# Fitting an antibody to the charged face of an ArsR-type protein

A surface rich in arginine and glutamate poses an awkward chemical problem. Charged groups are comfortable in water, so a binder that covers them has to replace the interactions it takes away, while also fitting the hydrocarbon between them. Such a site was the subject here, on an HTH arsR-type domain-containing protein from unclassified candidate division NC10.

Target sequence: MKDMIRLLDALTNPTRMRLVRLLLREELCVCELVDALRTPQYKVSRHLSRLRNIGLVEARRNGRWMYYGIGRRVGLEGFHQDLLKVIDVHLNGSPEVRKDEIRLSRRLTMRRAGHCVVGKTCC

Starting antibody Fv: VH: EVQLVESGGDLVKPGGSLKLSCAASRFTFSEYSMSWVRQTPDKRLEWVATINSYNGKTYYPDSVKGRFTISRDNAKNTLYLQMSSLRSEDTAMYYCARESFIPMEYWGQGTSVTVSS VL: DVVMTQTPLSLPVSLGDQASISCRSSQSVKNIFGNDQFHWYLQKPGQSPKVLMYKVSNRASGVSDRFSGSGSGTDFTLKISRVEAEDLGVYFCSQDTYSSVTFGAGTKLELK

Every structure and every effect on binding came from computational prediction, and none was measured. Residues are numbered sequentially along each chain, without a standard antibody scheme. A script chose the replacements, and each trial was built on and compared with the running best, initially the starting antibody.

## Trial 1: heavy-chain p.Tyr59His + light-chain p.Thr97Phe

Heavy-chain Tyr59, in CDR-H2, lay against target Arg73 and hydrogen-bonded to Glu77. Light-chain Thr97, in CDR-L3, grazed target Leu76.

Predicted binding was much weaker, and the antibody could no longer be placed reliably. Histidine may have been too short to serve both target residues, or phenylalanine too bulky for its spot.

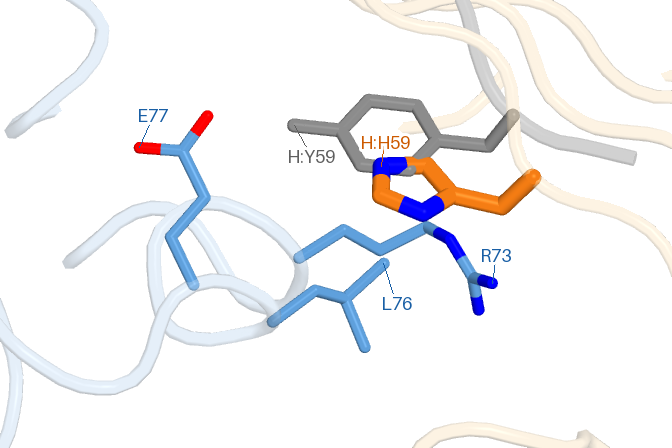
Heavy-chain p.Tyr59His near target Arg73, Leu76 and Glu77, with the old side chain gray, the new one orange and target residues blue. Only one of the repeated predictions is pictured each time, with dashes for its possible hydrogen bonds; the text follows the consensus of the predictions, so the two can differ.

## Trial 2: light-chain p.Tyr98Ala + p.Ser99Gly

In CDR-L3, Tyr98 only brushed target Leu76, while Ser99 made a backbone hydrogen bond with target Arg73.

The predicted effect was neutral. That bond disappeared, but heavy-chain Glu99 gained a salt bridge to target Arg73. Neither trimmed side chain seemed to have contributed much.

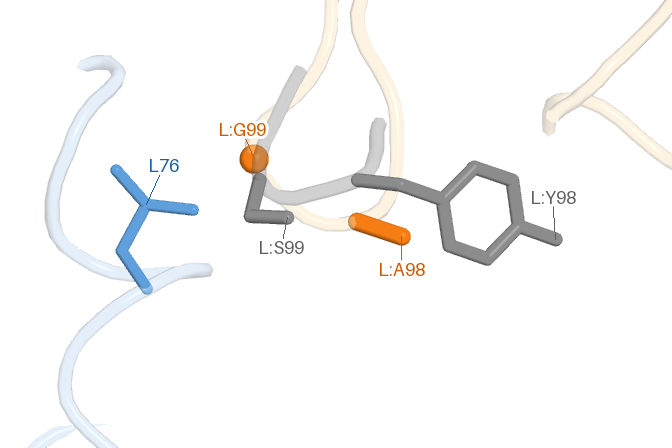
Light-chain p.Tyr98Ala + p.Ser99Gly beside target Leu76.

## Trial 3: heavy-chain p.Tyr54Phe + p.Ser100Leu

Tyr54, in CDR-H2, covered target Ile54 and Gly55. Ser100, in CDR-H3, skimmed target Glu58, Ala59, Arg60 and Arg72.

This was a far poorer predicted binder, with no dependable binding arrangement. A branched, greasy leucine may have fitted badly among those charges, although the missing tyrosine hydroxyl could also have mattered.

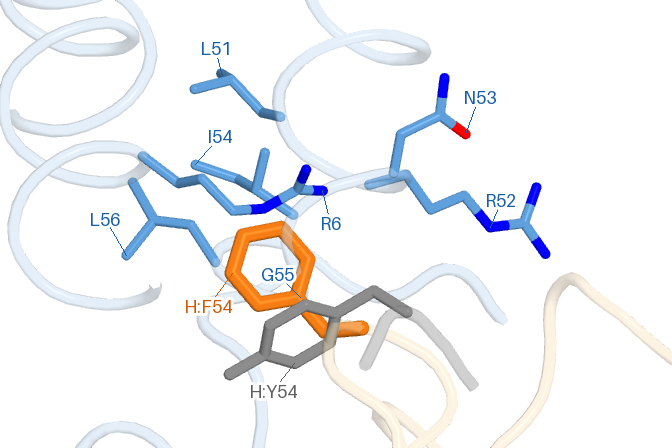
Heavy-chain p.Tyr54Phe, overlaid on the running best's pose, near target Arg52, Ile54 and Gly55.

## Trial 4: heavy-chain p.Ser100Gln + light-chain p.Asn35Val

Heavy-chain Ser100 had only its glancing contacts, and light-chain Asn35, in CDR-L1, was just within reach of target Leu24.

Predicted binding hardly moved. The glutamine leaned on target Glu58 and hydrogen-bonded to the Ala59 backbone, and the valine met target Arg25. Lost light-chain contacts with target Arg60, Asn62 and Arg73 may have offset these gains.

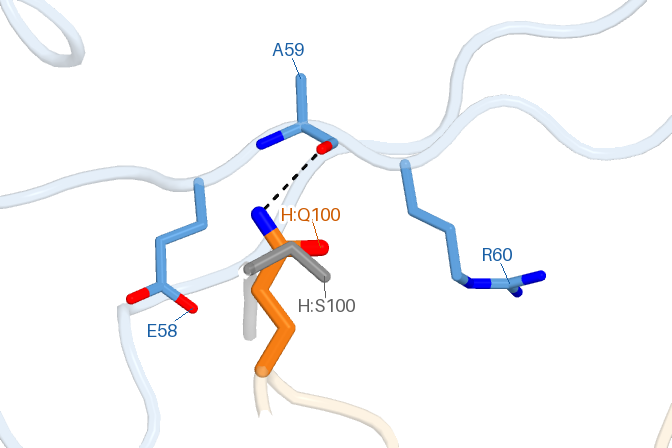
Heavy-chain p.Ser100Gln alongside target Glu58, Ala59 and Arg60.

## Trial 5: heavy-chain p.Lys57His + p.Pro103Tyr

Lys57, in CDR-H2, formed a salt bridge with target Glu77. Pro103, in CDR-H3, rested on target Arg72.

The predicted effect was negative. Histidine, usually uncharged, offered target Glu77 only a hydrogen bond. The tyrosine bonded to target Arg60 instead of resting on Arg72, and heavy-chain Glu105 lost its salt bridge to that same Arg60. Giving up two ion pairs plausibly outweighed a new one between heavy-chain Glu99 and target Arg73.

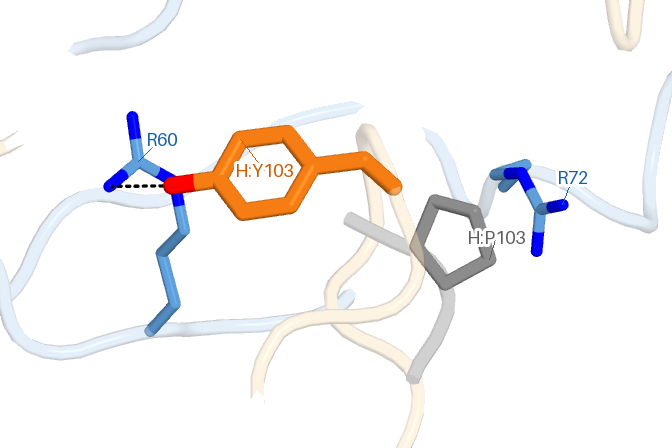
Heavy-chain p.Pro103Tyr with target Arg60 and Arg72.

## Trial 6: heavy-chain p.Tyr32Ser + p.Phe101Tyr

Tyr32, in CDR-H1, hydrogen-bonded to target Arg52. Phe101, in CDR-H3, nestled among target Glu27, Glu58, Ala59, Arg60, Tyr67, Tyr68 and Gly69, with a backbone hydrogen bond to Glu58.

The variant was inferior by the score. Tyr101 kept those contacts and added hydrogen bonds to target Arg60 and the Tyr67 backbone, but Ser32 made no lasting contact. The shortened side chain may have been responsible, or the new bonds may not have repaid the cost of taking a hydroxyl out of water.

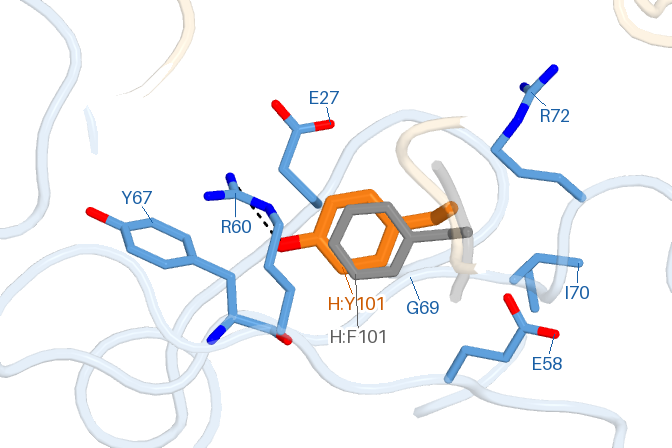
Heavy-chain p.Phe101Tyr among target Glu27, Glu58, Arg60, Tyr67 and Gly69.

## Trial 7: heavy-chain p.Asn52His + light-chain p.Tyr54His

Heavy-chain Asn52, in CDR-H2, had slight contact with target Arg73. Light-chain Tyr54, a framework residue, lay against target Arg60 and hydrogen-bonded to it.

By the score, the two designs were about level. Heavy-chain His52 settled against target Arg73, and light-chain His54 hydrogen-bonded to target Glu27 and Arg60. Histidine can both donate and accept hydrogen bonds, which probably made it an adequate substitute between opposite charges.

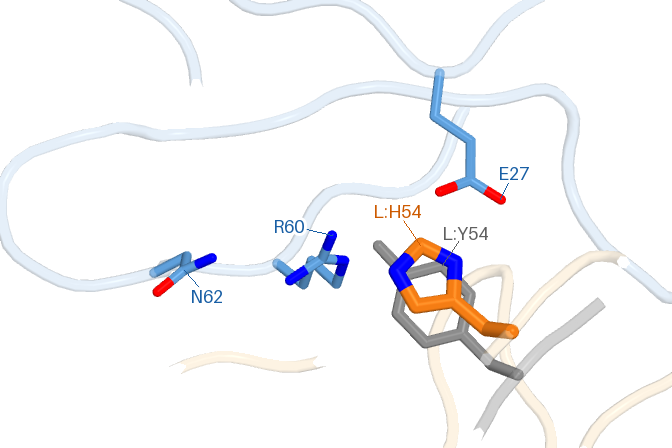
Light-chain p.Tyr54His near target Glu27, Arg60 and Asn62.

## Trial 8: heavy-chain p.Glu31Tyr + light-chain p.Tyr54Gln

Heavy-chain Glu31, in CDR-H1, was salt-bridged to target Arg52, and light-chain Tyr54 held target Arg60.

Predicted binding was essentially unchanged. Heavy-chain Tyr31 merely grazed target Arg52 and Asn53, while light-chain Gln54 kept both kinds of contact with target Arg60. The Arg52 salt bridge therefore looked dispensable, as did an aromatic ring at light-chain position 54.

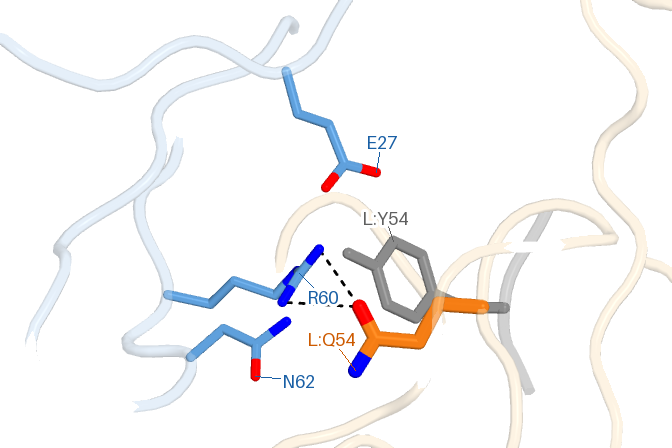
Light-chain p.Tyr54Gln near target Glu27, Arg60 and Asn62.

## Trial 9: heavy-chain p.Ser100Gln + p.Phe101Asn

Ser100 sat loosely beside the target strand running from Glu58 to Arg60. Phe101 spanned that strand and the one carrying Tyr67 to Gly69.

The predicted effect was strongly negative, leaving no trustworthy pose. Because Gln100 had been tolerated in trial 4, suspicion fell on Asn101, probably too small and polar to replace the ring's broad contact.

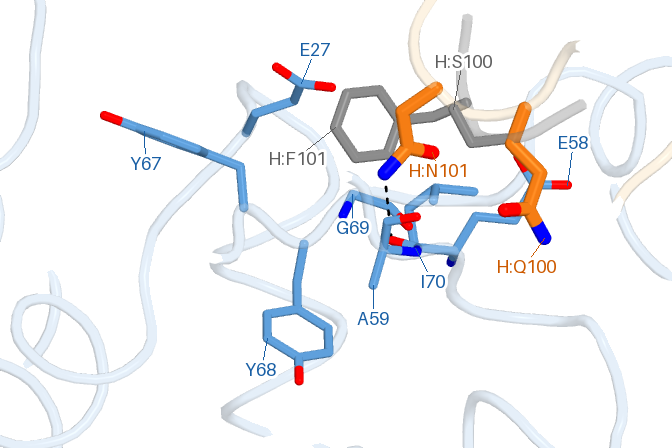
Heavy-chain p.Ser100Gln + p.Phe101Asn near target Glu58, Ala59 and Tyr67 to Gly69.

## Trial 10: heavy-chain p.Ser100Tyr + p.Phe101Arg

The same two CDR-H3 residues were replaced: Ser100, at the margin of the target strands, and Phe101, lying across them.

Predicted binding was far weaker, and the placement was again uncertain. Arginine would have brought a positive charge close to target Arg60 while removing the ring. Crowding by Tyr100 may have added to the damage.

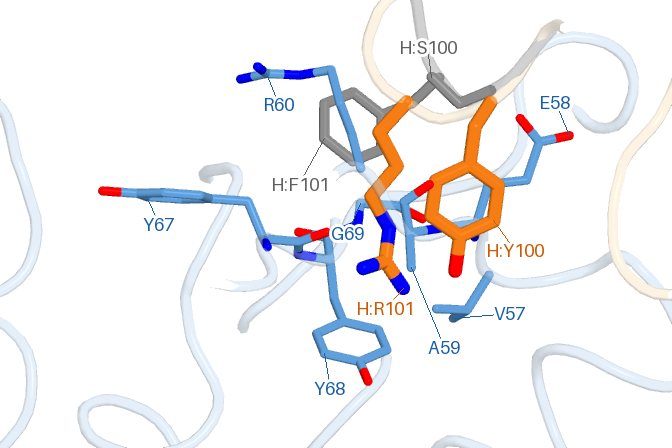
Heavy-chain p.Ser100Tyr + p.Phe101Arg, overlaid on the running best's pose, near target Glu58, Arg60 and Tyr67.

## Trial 11: light-chain p.Ser61Asn + p.Ser99Leu

Ser61, in CDR-L2, touched target Asn62, and Ser99 had its backbone bond with target Arg73.

This was neither a better nor a poorer predicted binder. Asn61 preserved the contact, whereas Leu99 lost the bond and only brushed target Arg72 and Leu76. With glycine also tolerated, light-chain position 99 appeared undemanding.

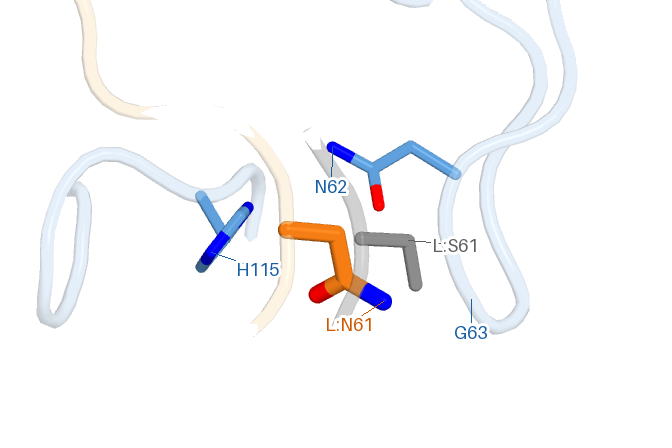
Light-chain p.Ser61Asn near target Asn62, Gly63 and His115.

## Trial 12: light-chain p.Phe33Tyr + p.Lys55Tyr

Phe33, in CDR-L1, pressed against target Leu24, Leu84 and Lys85. Lys55, in CDR-L2, lay along target Glu27 and formed a salt bridge with it.

Predicted binding was weaker. Tyr33 kept the leucines but lost target Lys85, and Tyr55 found no steady partner. The missing charge pair was a likely cause, though a hydroxyl beside the leucine patch may also have been unwelcome.

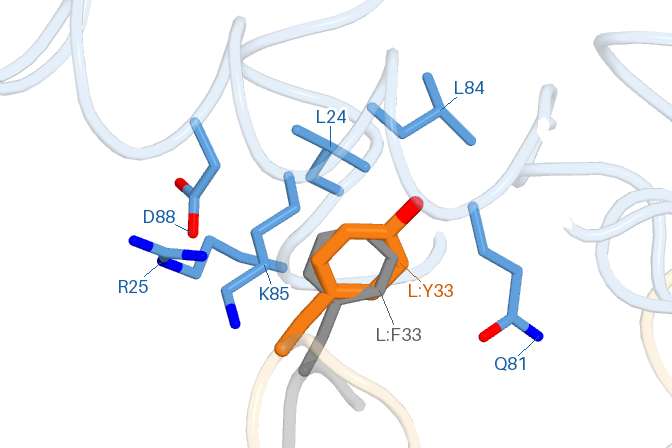
Light-chain p.Phe33Tyr beside target Leu24, Leu84 and Lys85.

## Trial 13: heavy-chain p.Asn52Ile + light-chain p.Asn58Lys

Heavy-chain Asn52 scarcely reached target Arg73, and light-chain Asn58, in CDR-L2, had no persistent target contact.

The predicted effect was positive, and this design became the running best. The isoleucine lay against target Arg73, while heavy-chain Tyr59 shifted its packing from that arginine to target Leu76. The lysine formed salt bridges with target Glu26 and Glu27. Histidine had also reached Arg73 in trial 7 without a gain, so the new charge pairs were an appealing explanation, although neither replacement was tested alone.

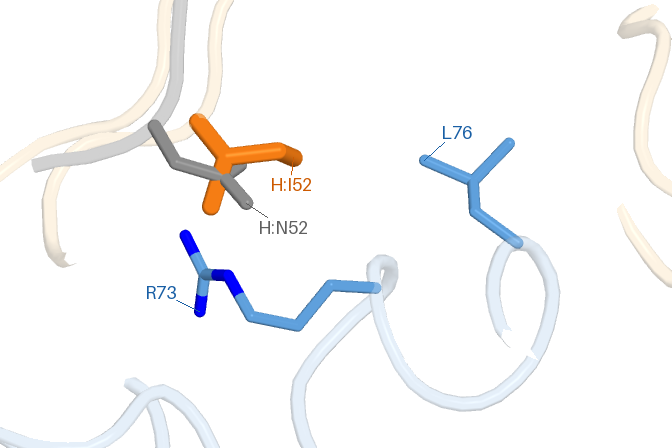
Heavy-chain p.Asn52Ile near target Arg73 and Leu76.

## Trial 14: light-chain p.Ile32Val + p.Asp96Gly

Ile32, in CDR-L1, contacted target Gln81 and Lys85. Asp96, in CDR-L3, had begun salt-bridged to target Arg72 but only grazed it in the running best.

The predicted effect was negligible, and the pair was not kept. Val32 retained only target Gln81, and light-chain Lys58 lost its bridge to target Glu27. New backbone hydrogen bonds from light-chain Gly96 and Tyr98 to target Arg72 may have compensated.

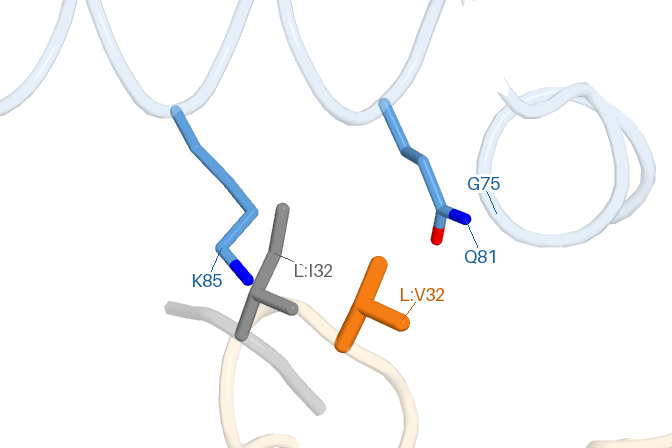
Light-chain p.Ile32Val near target Gly75, Gln81 and Lys85.

## Trial 15: heavy-chain p.Ile102Val + p.Pro103Ala

In CDR-H3, Ile102 leaned on target Arg60 and Pro103 on target Arg72.

The variant was superior by the score, and both replacements were carried forward. Val102 still met target Arg60, while Ala103 hardly touched Arg72. Light-chain Tyr54 gained packing and a hydrogen bond with target Glu27, though heavy-chain hydrogen bonds to target Arg52 and Glu77 were lost. A slimmer, less constrained loop may have seated better, consistent with the poorer showing of bulky Tyr103 in trial 5.

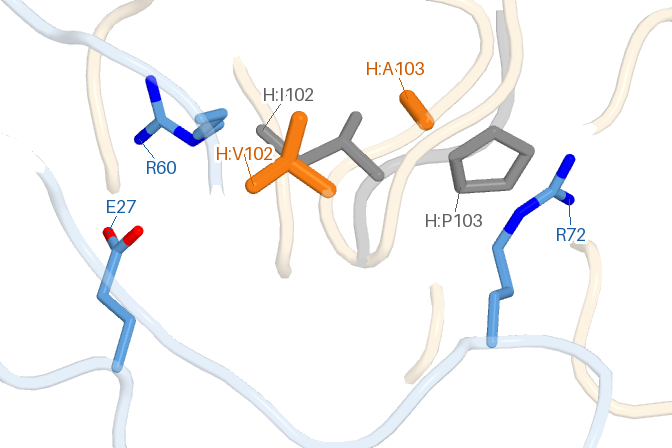
Heavy-chain p.Ile102Val + p.Pro103Ala near target Glu27, Arg60 and Arg72.

## Trial 16: heavy-chain p.Glu31Trp + p.Met104Phe + light-chain p.Tyr98Ala

Heavy-chain Glu31 was paired with target Arg52. Heavy-chain Met104, in CDR-H3, and light-chain Tyr98 made marginal contact with target Arg72 and Leu76, respectively.

Predicted binding was stronger, so all three entered the running best. The tryptophan covered target Arg52 and Ala59, the phenylalanine lay against target Arg72, and the alanine stayed peripheral. Aromatic faces pair well with arginine's flat, charged end, which could explain the gain. Tyrosine at heavy-chain position 31 had made little contact in trial 8, so the larger ring may have mattered.

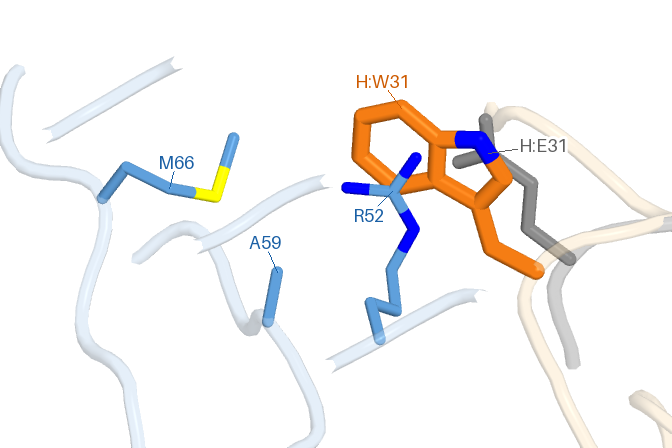
Heavy-chain p.Glu31Trp with target Arg52, Ala59 and Met66.

## Trial 17: heavy-chain p.Phe104Tyr + light-chain p.Asn31Glu

Heavy-chain Phe104 rested against target Arg72, while light-chain Asn31, in CDR-L1, had no regular partner on the target.

This was a better predicted binder, and both replacements were kept. The tyrosine stayed against target Arg72, the glutamate made no steady contact, and light-chain Lys58 lost its bridge to target Glu26. These contacts did not explain the improvement.

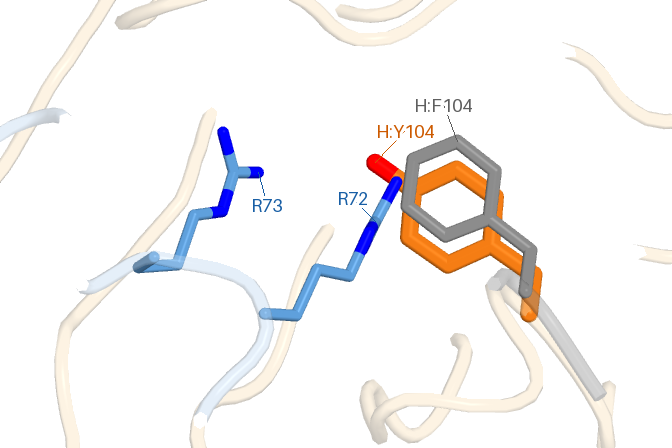
Heavy-chain p.Phe104Tyr beside target Arg72 and Arg73.

## What the predictions favored at this site

The best design overall came from trial 17. It was a far better predicted binder than the starting antibody, with a confidently modelled interface. It carried heavy-chain p.Glu31Trp + p.Asn52Ile + p.Ile102Val + p.Pro103Ala + p.Met104Tyr and light-chain p.Asn31Glu + p.Asn58Lys + p.Tyr98Ala.

Final antibody Fv: VH: EVQLVESGGDLVKPGGSLKLSCAASRFTFSWYSMSWVRQTPDKRLEWVATIISYNGKTYYPDSVKGRFTISRDNAKNTLYLQMSSLRSEDTAMYYCARESFVAYEYWGQGTSVTVSS VL: DVVMTQTPLSLPVSLGDQASISCRSSQSVKEIFGNDQFHWYLQKPGQSPKVLMYKVSKRASGVSDRFSGSGSGTDFTLKISRVEAEDLGVYFCSQDTASSVTFGAGTKLELK

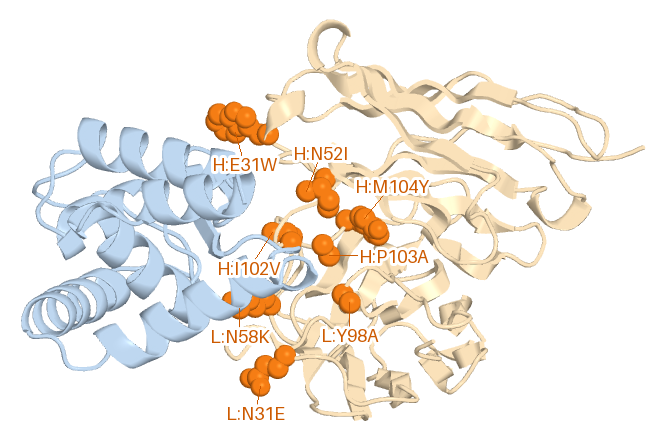
The final complex, with the target pale blue, the antibody pale orange and side chains that differ from the start as orange spheres.

The predictions favored phenylalanine at heavy-chain position 101, across the target's strands, and at light-chain position 33, on target Leu24 and Leu84. They also favored covering the target's arginines with rings or hydrocarbon: heavy-chain Trp31 on Arg52, Tyr104 on Arg72 and Ile52 on Arg73, with small residues at heavy-chain positions 102 and 103.

Complementary charges completed the modelled interface. Light-chain Lys55 and Lys58 met target Glu27, and heavy-chain Lys57 met target Glu77. Heavy-chain Glu99 paired with target Arg72 and Arg73, heavy-chain Glu105 with target Arg60, and light-chain Asp96 with target Arg72.

Replacements always came in groups, so individual blame remained an inference. With that limit, the predictions argued against losing the ring at heavy-chain position 101, putting leucine or tyrosine at position 100, or bulking up position 103. They also favored keeping heavy-chain Tyr32, Tyr54 and Tyr59, and leaving the lysines that faced target glutamates in place.